# A nanobody against a pyridoxamine 5'-phosphate oxidase family protein

The target, from an Oscillospiraceae bacterium: MVKNFEREIEKLIRRSKVCVLGSVDVNGYPNSKALFRPRKILGVKTFYLPTSIKSEHVSQVASNPRTSLYFFKRWFGFKGVLLVGNAEIITDTDVKEMLWEKKDLKIFAGGVTDPDYCVLKFTCINGRIFSKRDSQNFVVEGDKALSSDF

The starting nanobody, numbered sequentially: QVQLVETGGGLVQAGGSLRLSCVASGGVSSIINTGWFRQAPGKERDFVAGIDLEDGKLYYQDSVKGRFTISRDNAKNTVYLQMNSLKPEDTAVYYCKAEDLDSDNDDFNNDVWGRGTLVTVSS

A model of the two together, with the target as the first chain:
């Protein structure tokens, strides 16, 4: 069932410059890394982030797709959202071109075709939103967040 | 890049009033929050008042509620802090802070600070 909190989730994600990617290492332990905000977002379902094939989180995702994204803000009290799902590494030229920005030349000197440049596509299954001392679970159906008791 | 300039500080007697201004310039269209913070001598910088520029919600530290009012003039890219019934414990350097959603820098910090304006409240 969709509630007004879906708008709050989208607002929080849009307003965050940084998110935390959670991934699973070869020994099965959780790892975390701060990344800049996803460059393309479809509802609360699909998130695209530019990244480097050389990064540890890319090798971890390639071995185990289970991932999370976490966003938070503290300006006027704490708000946070955990997104739980799967990620995959995409090297398709059309996806790389879709996300490419001129400033990326600072990291990927070869441009959009730089072999180190790849895309992490995160697909959300469910999550949890936090506000001060309250929280609410949700599941993702289509592009929408529906509250859930799980 | 966004720059913030505070004005309106000065010396005032207890019970008096001051109005601080924070004028934003540069890429101001992406500023989503503006707030006032203060740092008293020997203390950490504390939140005073803020405004969410997208929905207009106002926020105040408890110690200033009813005495201070934050407001904005979008035509002038200015956020004001009206300070009434001033007390000696309000003495501090007052800083304006803005959150710029579309900052082009490569660091993780969206926040922009002004240089501050001194408010001194004499007894």
């Amino acid at each position: 069932m969709v509630k007004n909190f879906e708008r709050e989730i989208e607002k929080l994600i849009r307003r965050s410059k940084v998110c935390v990617l959670g991934s699973v290492d070869v020994n099965g332990y959780p790892n975390s890394k701060a990344l800049f905000r996803p460059r393309k977002i479809l509802g609360v379902k699909t998130f695209y982030l530019p990244t480097s094939i050389k990064s540890e989180h890319v090798s971890q995702v390639a071995s185990n797709p289970r991932t999370s994204l976490y966003f938070f803000k503290r300006w006027f009290g704490f708000k946070g959202v955990l997104l739980v799902g799967n990620a995959e590494i995409i090297t398709d030229t059309d996806v790389k071109e879709m996300l490419w920005e001129k400033k990326d030349l600072k990291i990927f000197a070869g441009g959009v075709t730089d072999p180190d440049y790849c895309v992490l596509k995160f697909t959300c299954i469910n999550g949890r939103i936090f506000s001060k001392r309250d929280s609410q679970n949700f599941v993702v159906e289509g592009d929408k967040a529906l509250s859930s008791d799980f | 890049q966004v720059q913030l300039v505070e004005t309106g500080g000065g010396l005032v007697q207890a019970g008096g009033s001051l109005r601080l201004s924070c004028v934003a310039s540069g890429g101001v269209s992406s500023i989503i929050n503006t707030g006032w913070f203060r740092q008293a001598p020997g203390k950490e910088r504390d939140f005073v008042a803020g405004i969410d520029l997208e929905d207009g919600k106002l926020y105040y530290q408890d110690s200033v509620k009813g005495r201070f009012t934050i407001s904005r003039d979008n035509a002038k890219n200015t956020v004001y802090l009206q300070m009434n019934s001033l007390k000696p414990e309000d003495t501090a350097v007052y800083y304006c802070k803005a959150e710029d959603l579309d900052s082009d820098n490569d660091d993780f910090n969206n926040d922009v600070w002004g240089r501050g304006t001194l408010v001194t409240v004499s007894s």

All structures and binding changes here are computed predictions, not measurements.

## CDR2 and CDR3

Trial 1: How does Gly50Glu/Ser103Glu compare with the parent, the best binder so far?

Prediction: It ranks lower. In the parent, CDR2's Gly50 only grazes target Phe76, and CDR3's Ser103 grazes target Lys17. The variant has no reliable pose, so contacts cannot show which glutamate is responsible.

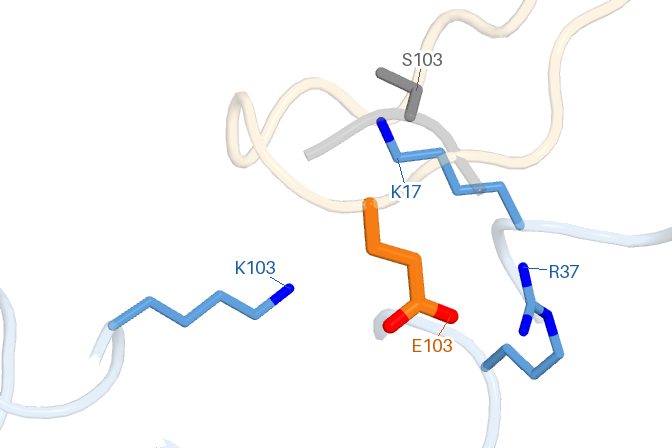
Ser103Glu laid onto the parent's pose near target Lys17, Arg37 and Lys103, with the old side chain gray, the new orange and target residues blue. The close-ups each come from a single predicted structure, whose polar contacts are dashed; only those that persist from model to model count as bonds in the text.

Trial 2: What does Asp55His/Asp111Phe do?

Prediction: It greatly underperforms in silico, with no dependable pose. Asp55 forms a salt bridge with target Lys11, and Asp111 hydrogen-bonds to target Trp75. Histidine lacks the negative charge and phenylalanine lacks the acceptor oxygens, so either loss could matter.

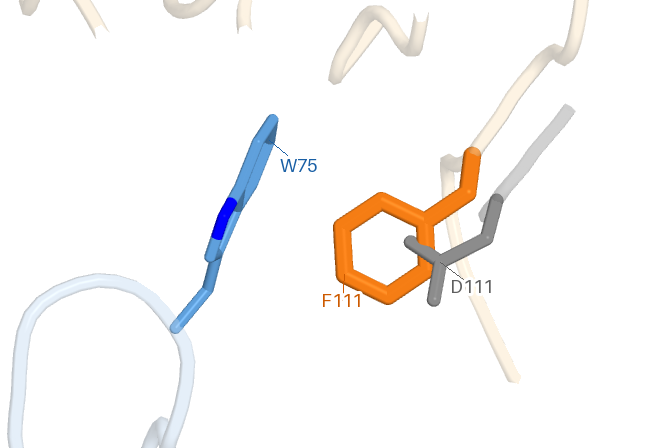
Asp111Phe beside target Trp75.

Trial 3: How does Glu54Phe/Asp106Tyr fare?

Prediction: It ranks worse, and its placement is uncertain. The parent's Glu54 pairs with target Arg14 and Arg15, while its Asp106 only brushes target Phe36. An aromatic ring cannot reproduce those salt bridges, a plausible cost.

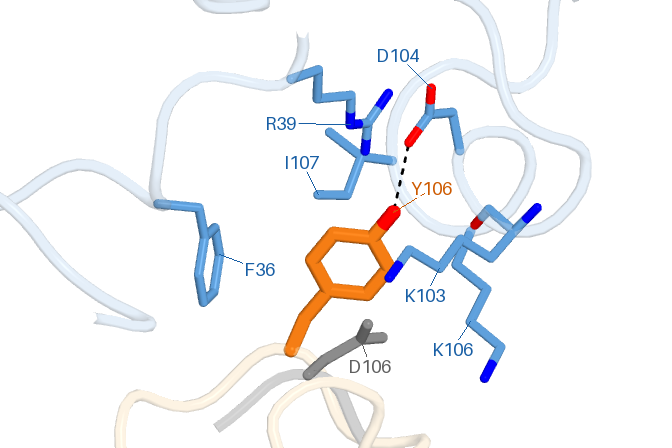
Asp106Tyr among target Phe36, Arg39, Lys103, Asp104, Lys106 and Ile107.

Trial 4: What about Gly50Arg/Glu54Thr?

Prediction: Binding is predicted to diminish sharply, and no convincing pose emerges. Threonine gives up Glu54's charge pairing with the target's arginines, while Arg50 adds bulk and positive charge near target Phe76. Both may contribute.

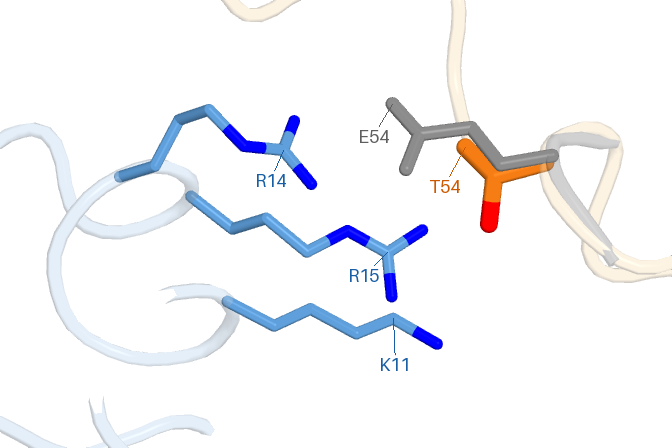
Glu54Thr laid onto the parent's pose near target Lys11, Arg14 and Arg15.

## CDR3 and the Trp75–Phe76 patch

Trial 5: What happens with Asn109Asp in CDR3?

Prediction: It ranks higher and becomes the parent. Both side chains make only glancing contact with target Lys17, so direct contacts do not explain the gain. Added negative charge may suit this lysine- and arginine-rich surface from a distance.

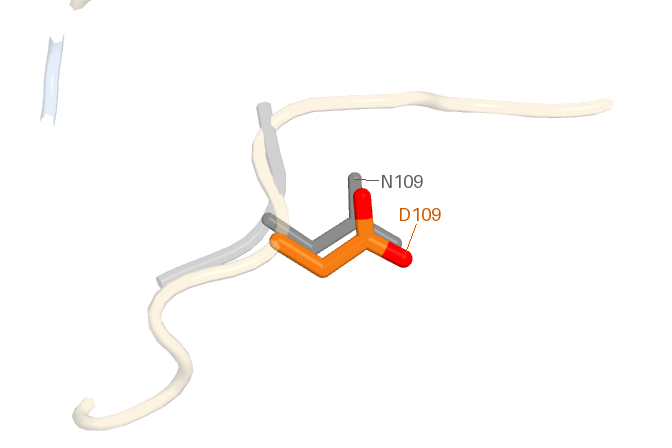
Asn109Asp, with no target residue close enough to draw.

Trial 6: How does Asn33Gly/Glu99Phe perform?

Prediction: The model finds it far less likely to bind and cannot place it reliably. CDR1's Asn33 hydrogen-bonds to target Arg15 and rests against target Trp75 and Phe76, a role glycine has no side chain to fill. Glu99 also lies against that tryptophan, where phenylalanine might fit poorly.

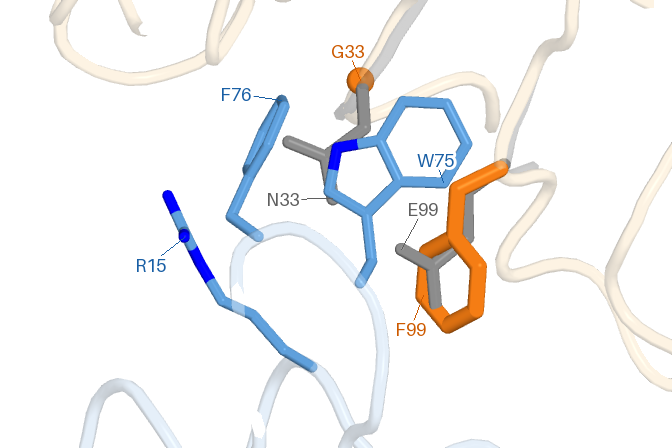
Asn33Gly/Glu99Phe with target Arg15, Trp75 and Phe76.

Trial 7: Where does Ser103Thr/Asp109Asn rank?

Prediction: About level with the parent, which stays. Ser103's hydrogen bond to target Lys17 gives way to Thr103 leaning on target Lys17 and Phe36 and hydrogen-bonding to target Lys103. Asn109 makes a backbone hydrogen bond to target Lys17, and binder Asp104 gains a salt bridge with target Lys103. These additions may merely offset the charge surrendered at 109.

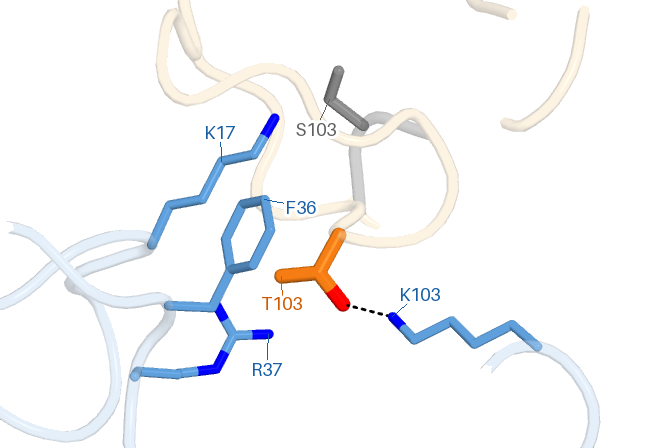
Ser103Thr near target Lys17, Phe36, Arg37 and Lys103, with the parent laid onto the new pose.

Trial 8: What comes of Leu101Asp/Asp106Gly?

Prediction: It underperforms in silico. Leu101 lies against target Arg15, whereas Asp101 forms a salt bridge with target Arg37. Glycine removes the bridge that binder Asp106 makes with target Lys106 in this parent. The new charge pair apparently does not repay the lost packing and pairing.

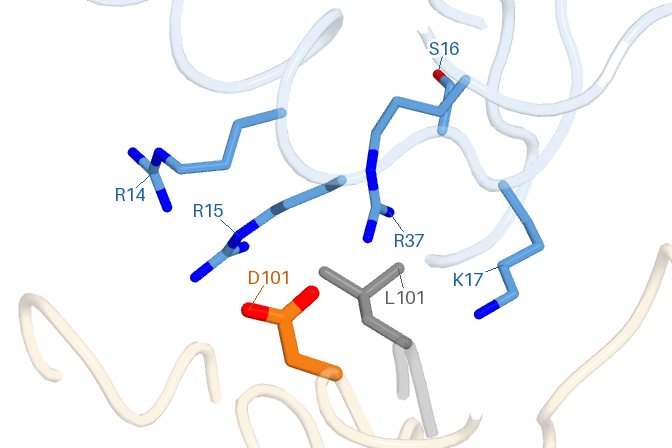
Leu101Asp near target Arg14, Arg15, Ser16, Lys17 and Arg37.

Trial 9: How does Asn33Ser/Ile51Gln compare?

Prediction: It ranks lower. Ser33 still meets target Trp75 and Phe76 but loses the hydrogen bond to target Arg15, perhaps because it is shorter. Gln51, like isoleucine, only skims target Phe76. Binder Leu101 also leaves target Arg15, and binder Phe108 leaves target Ala34 and Phe36, suggesting a looser fit despite new hydrogen bonds elsewhere.

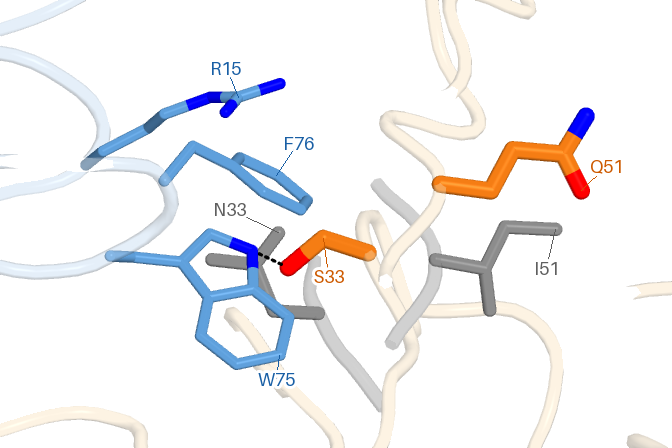
Asn33Ser/Ile51Gln with target Arg15, Trp75 and Phe76.

## CDR3 at the target's strands

Trial 10: What is the effect of Phe108Met/Asn110Pro?

Prediction: The pair is predicted to boost binding greatly, and this design becomes the parent. Met108 keeps phenylalanine's contacts with target Val18, Ala34 and Phe36 and adds Leu35. Pro110 sits against target Lys17, as asparagine did. Flexible methionine may fit the hydrophobic patch more closely, and proline may steady the loop, but their contributions cannot be separated.

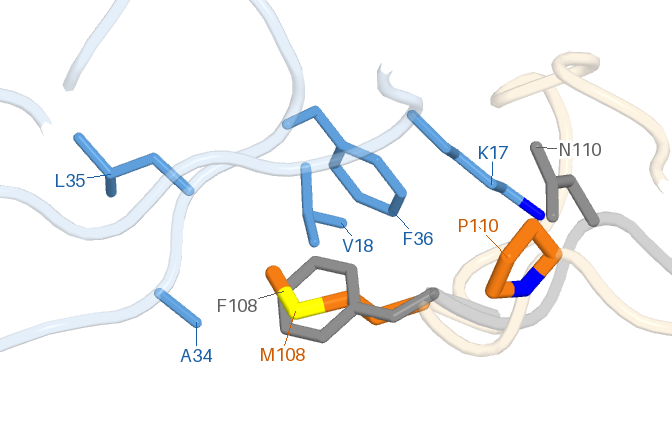
Phe108Met/Asn110Pro with target Lys17, Val18, Ala34, Leu35 and Phe36.

## Around Trp75 and Lys17

Trial 11: How does Gly50Arg/Ile51Val do?

Prediction: It ranks far worse. Arg50 reaches target Trp75 and Phe76, but binder Asn33 loses its contact with Phe76, and Val51 gives up isoleucine's faint touch there. The long arginine may disrupt a better arrangement that glycine leaves room for.

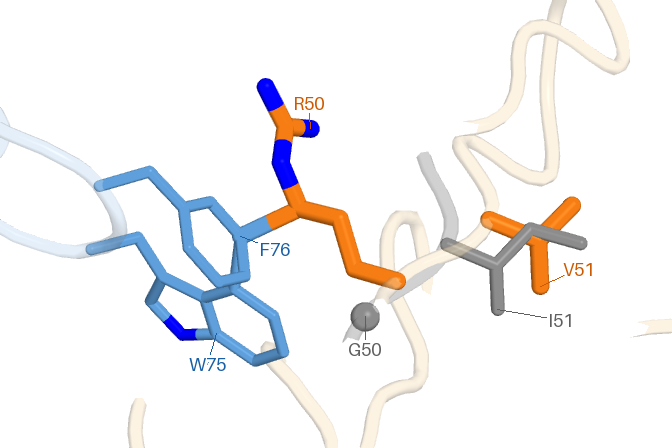
Gly50Arg/Ile51Val beside target Trp75 and Phe76.

Trial 12: What does Asn33Gln do alone?

Prediction: By the model, it is less likely to bind. Glutamine keeps the hydrogen bond to target Arg15 and the contacts with target Trp75 and Phe76. However, binder Asp52 loses its bridge to target Lys11, and binder Glu54 stops lying against Arg15. The extra methylene may nudge CDR2 out of position.

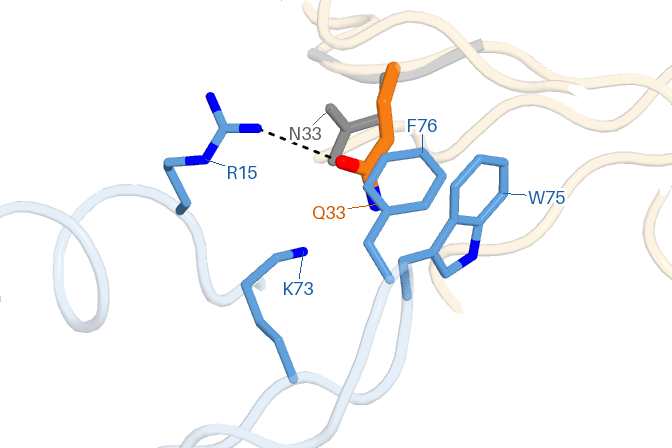
Asn33Gln among target Arg15, Lys73, Trp75 and Phe76.

Trial 13: How does Ser103Pro/Asn105Ser fare?

Prediction: It outperforms the parent in silico and takes its place. Ser103 touches target Phe36 and hydrogen-bonds to target Lys103, while Pro103 makes only a backbone hydrogen bond to that lysine. Ser105 hydrogen-bonds to target Lys17, which asparagine merely grazed in the parent. That bond or a stiffer loop could explain the gain, which comes even though binder Asp52 loses its bridge to target Lys11.

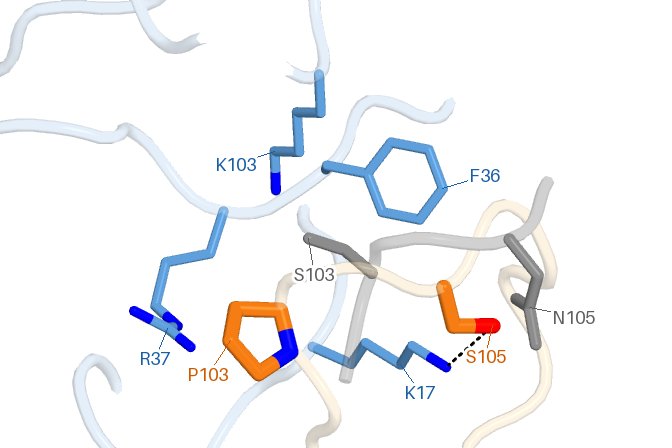
Ser103Pro/Asn105Ser near target Lys17, Phe36, Arg37 and Lys103.

Trial 14: What about Gly50Lys/Ile51Leu?

Prediction: It ranks much lower. Lys50 presses against target Trp75, and Leu51 has no stable target contact. Binder Phe37 and Glu99 gain contacts, but Asn33 loses target Phe76, and the hydrogen bonds from Ser105 to target Lys17 and from Asp111 to Trp75 disappear. A long side chain at 50 again seems to crowd the site, though it is never tested alone.

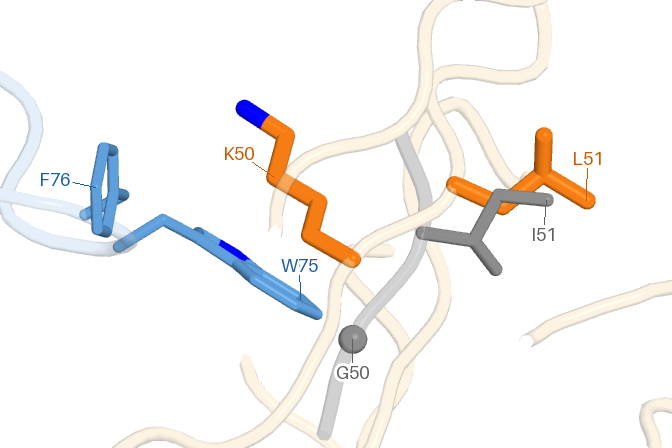
Gly50Lys/Ile51Leu beside target Trp75 and Phe76.

Trial 15: How does Glu99Phe/Asp100Pro perform?

Prediction: Binding is expected to diminish steeply, and no trustworthy pose appears. The parent's Glu99 rests on target Trp75, while Asp100 only brushes target Lys17. The replacements remove two negative charges facing a basic surface, and proline may also distort CDR3.

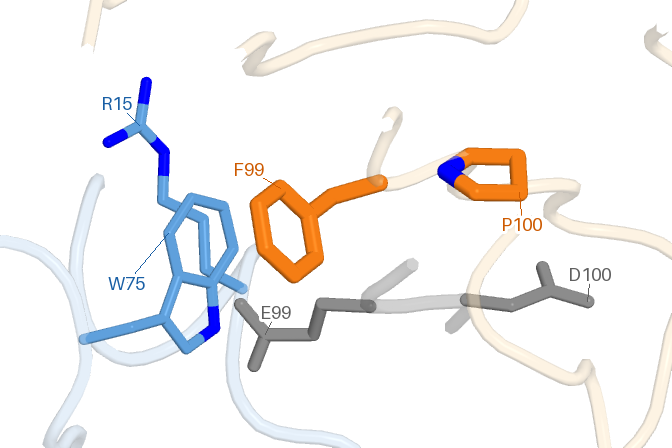
Glu99Phe/Asp100Pro near target Arg15 and Trp75.

## The whole interface

The best design comes from trial 13 and carries Ser103Pro/Asn105Ser/Phe108Met/Asn109Asp/Asn110Pro, all in CDR3. It ranks far above the start, with a confidently predicted interface.

Its sequence: QVQLVETGGGLVQAGGSLRLSCVASGGVSSIINTGWFRQAPGKERDFVAGIDLEDGKLYYQDSVKGRFTISRDNAKNTVYLQMNSLKPEDTAVYYCKAEDLDPDSDDMDPDVWGRGTLVTVSS

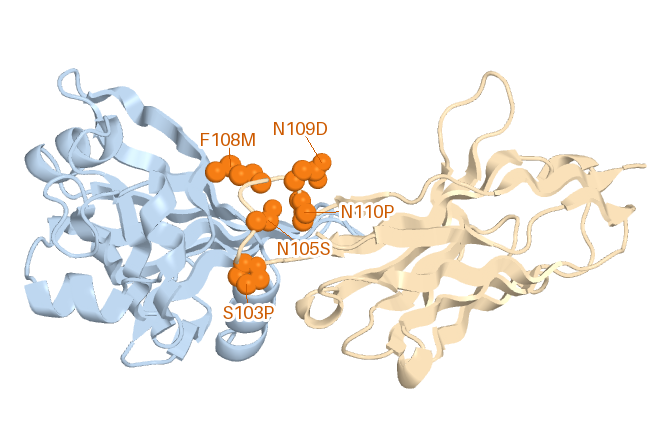
The final complex, with the target pale blue, the binder pale orange and side chains that differ from the start as orange spheres.

What does this target want from a binder?

The predictions favor acidic residues at binder positions 52, 54 and 55, facing target Lys11, Arg14 and Arg15, with Ile32 and Leu101 lying against that last arginine. Around target Trp75 and Phe76, they favor asparagine at 33, glycine at 50 and a hydrogen-bond acceptor at 111, supported by binder Phe47, Tyr59, Lys97 and Glu99.

In CDR3, the favored combination puts flexible, hydrophobic Met108 on the target's strands, with binder Ser105, Pro110 and the backbone of Asp107 engaging target Lys17. The binder's Pro103 backbone and acidic Asp104 hold target Lys103, and Asp109 adds negative charge nearby.

Most replacements come in pairs, so individual effects remain uncertain. Still, the predictions argue against long charged side chains at binder position 50, shortening or lengthening Asn33, and trading the interface's acidic residues for aromatic ones.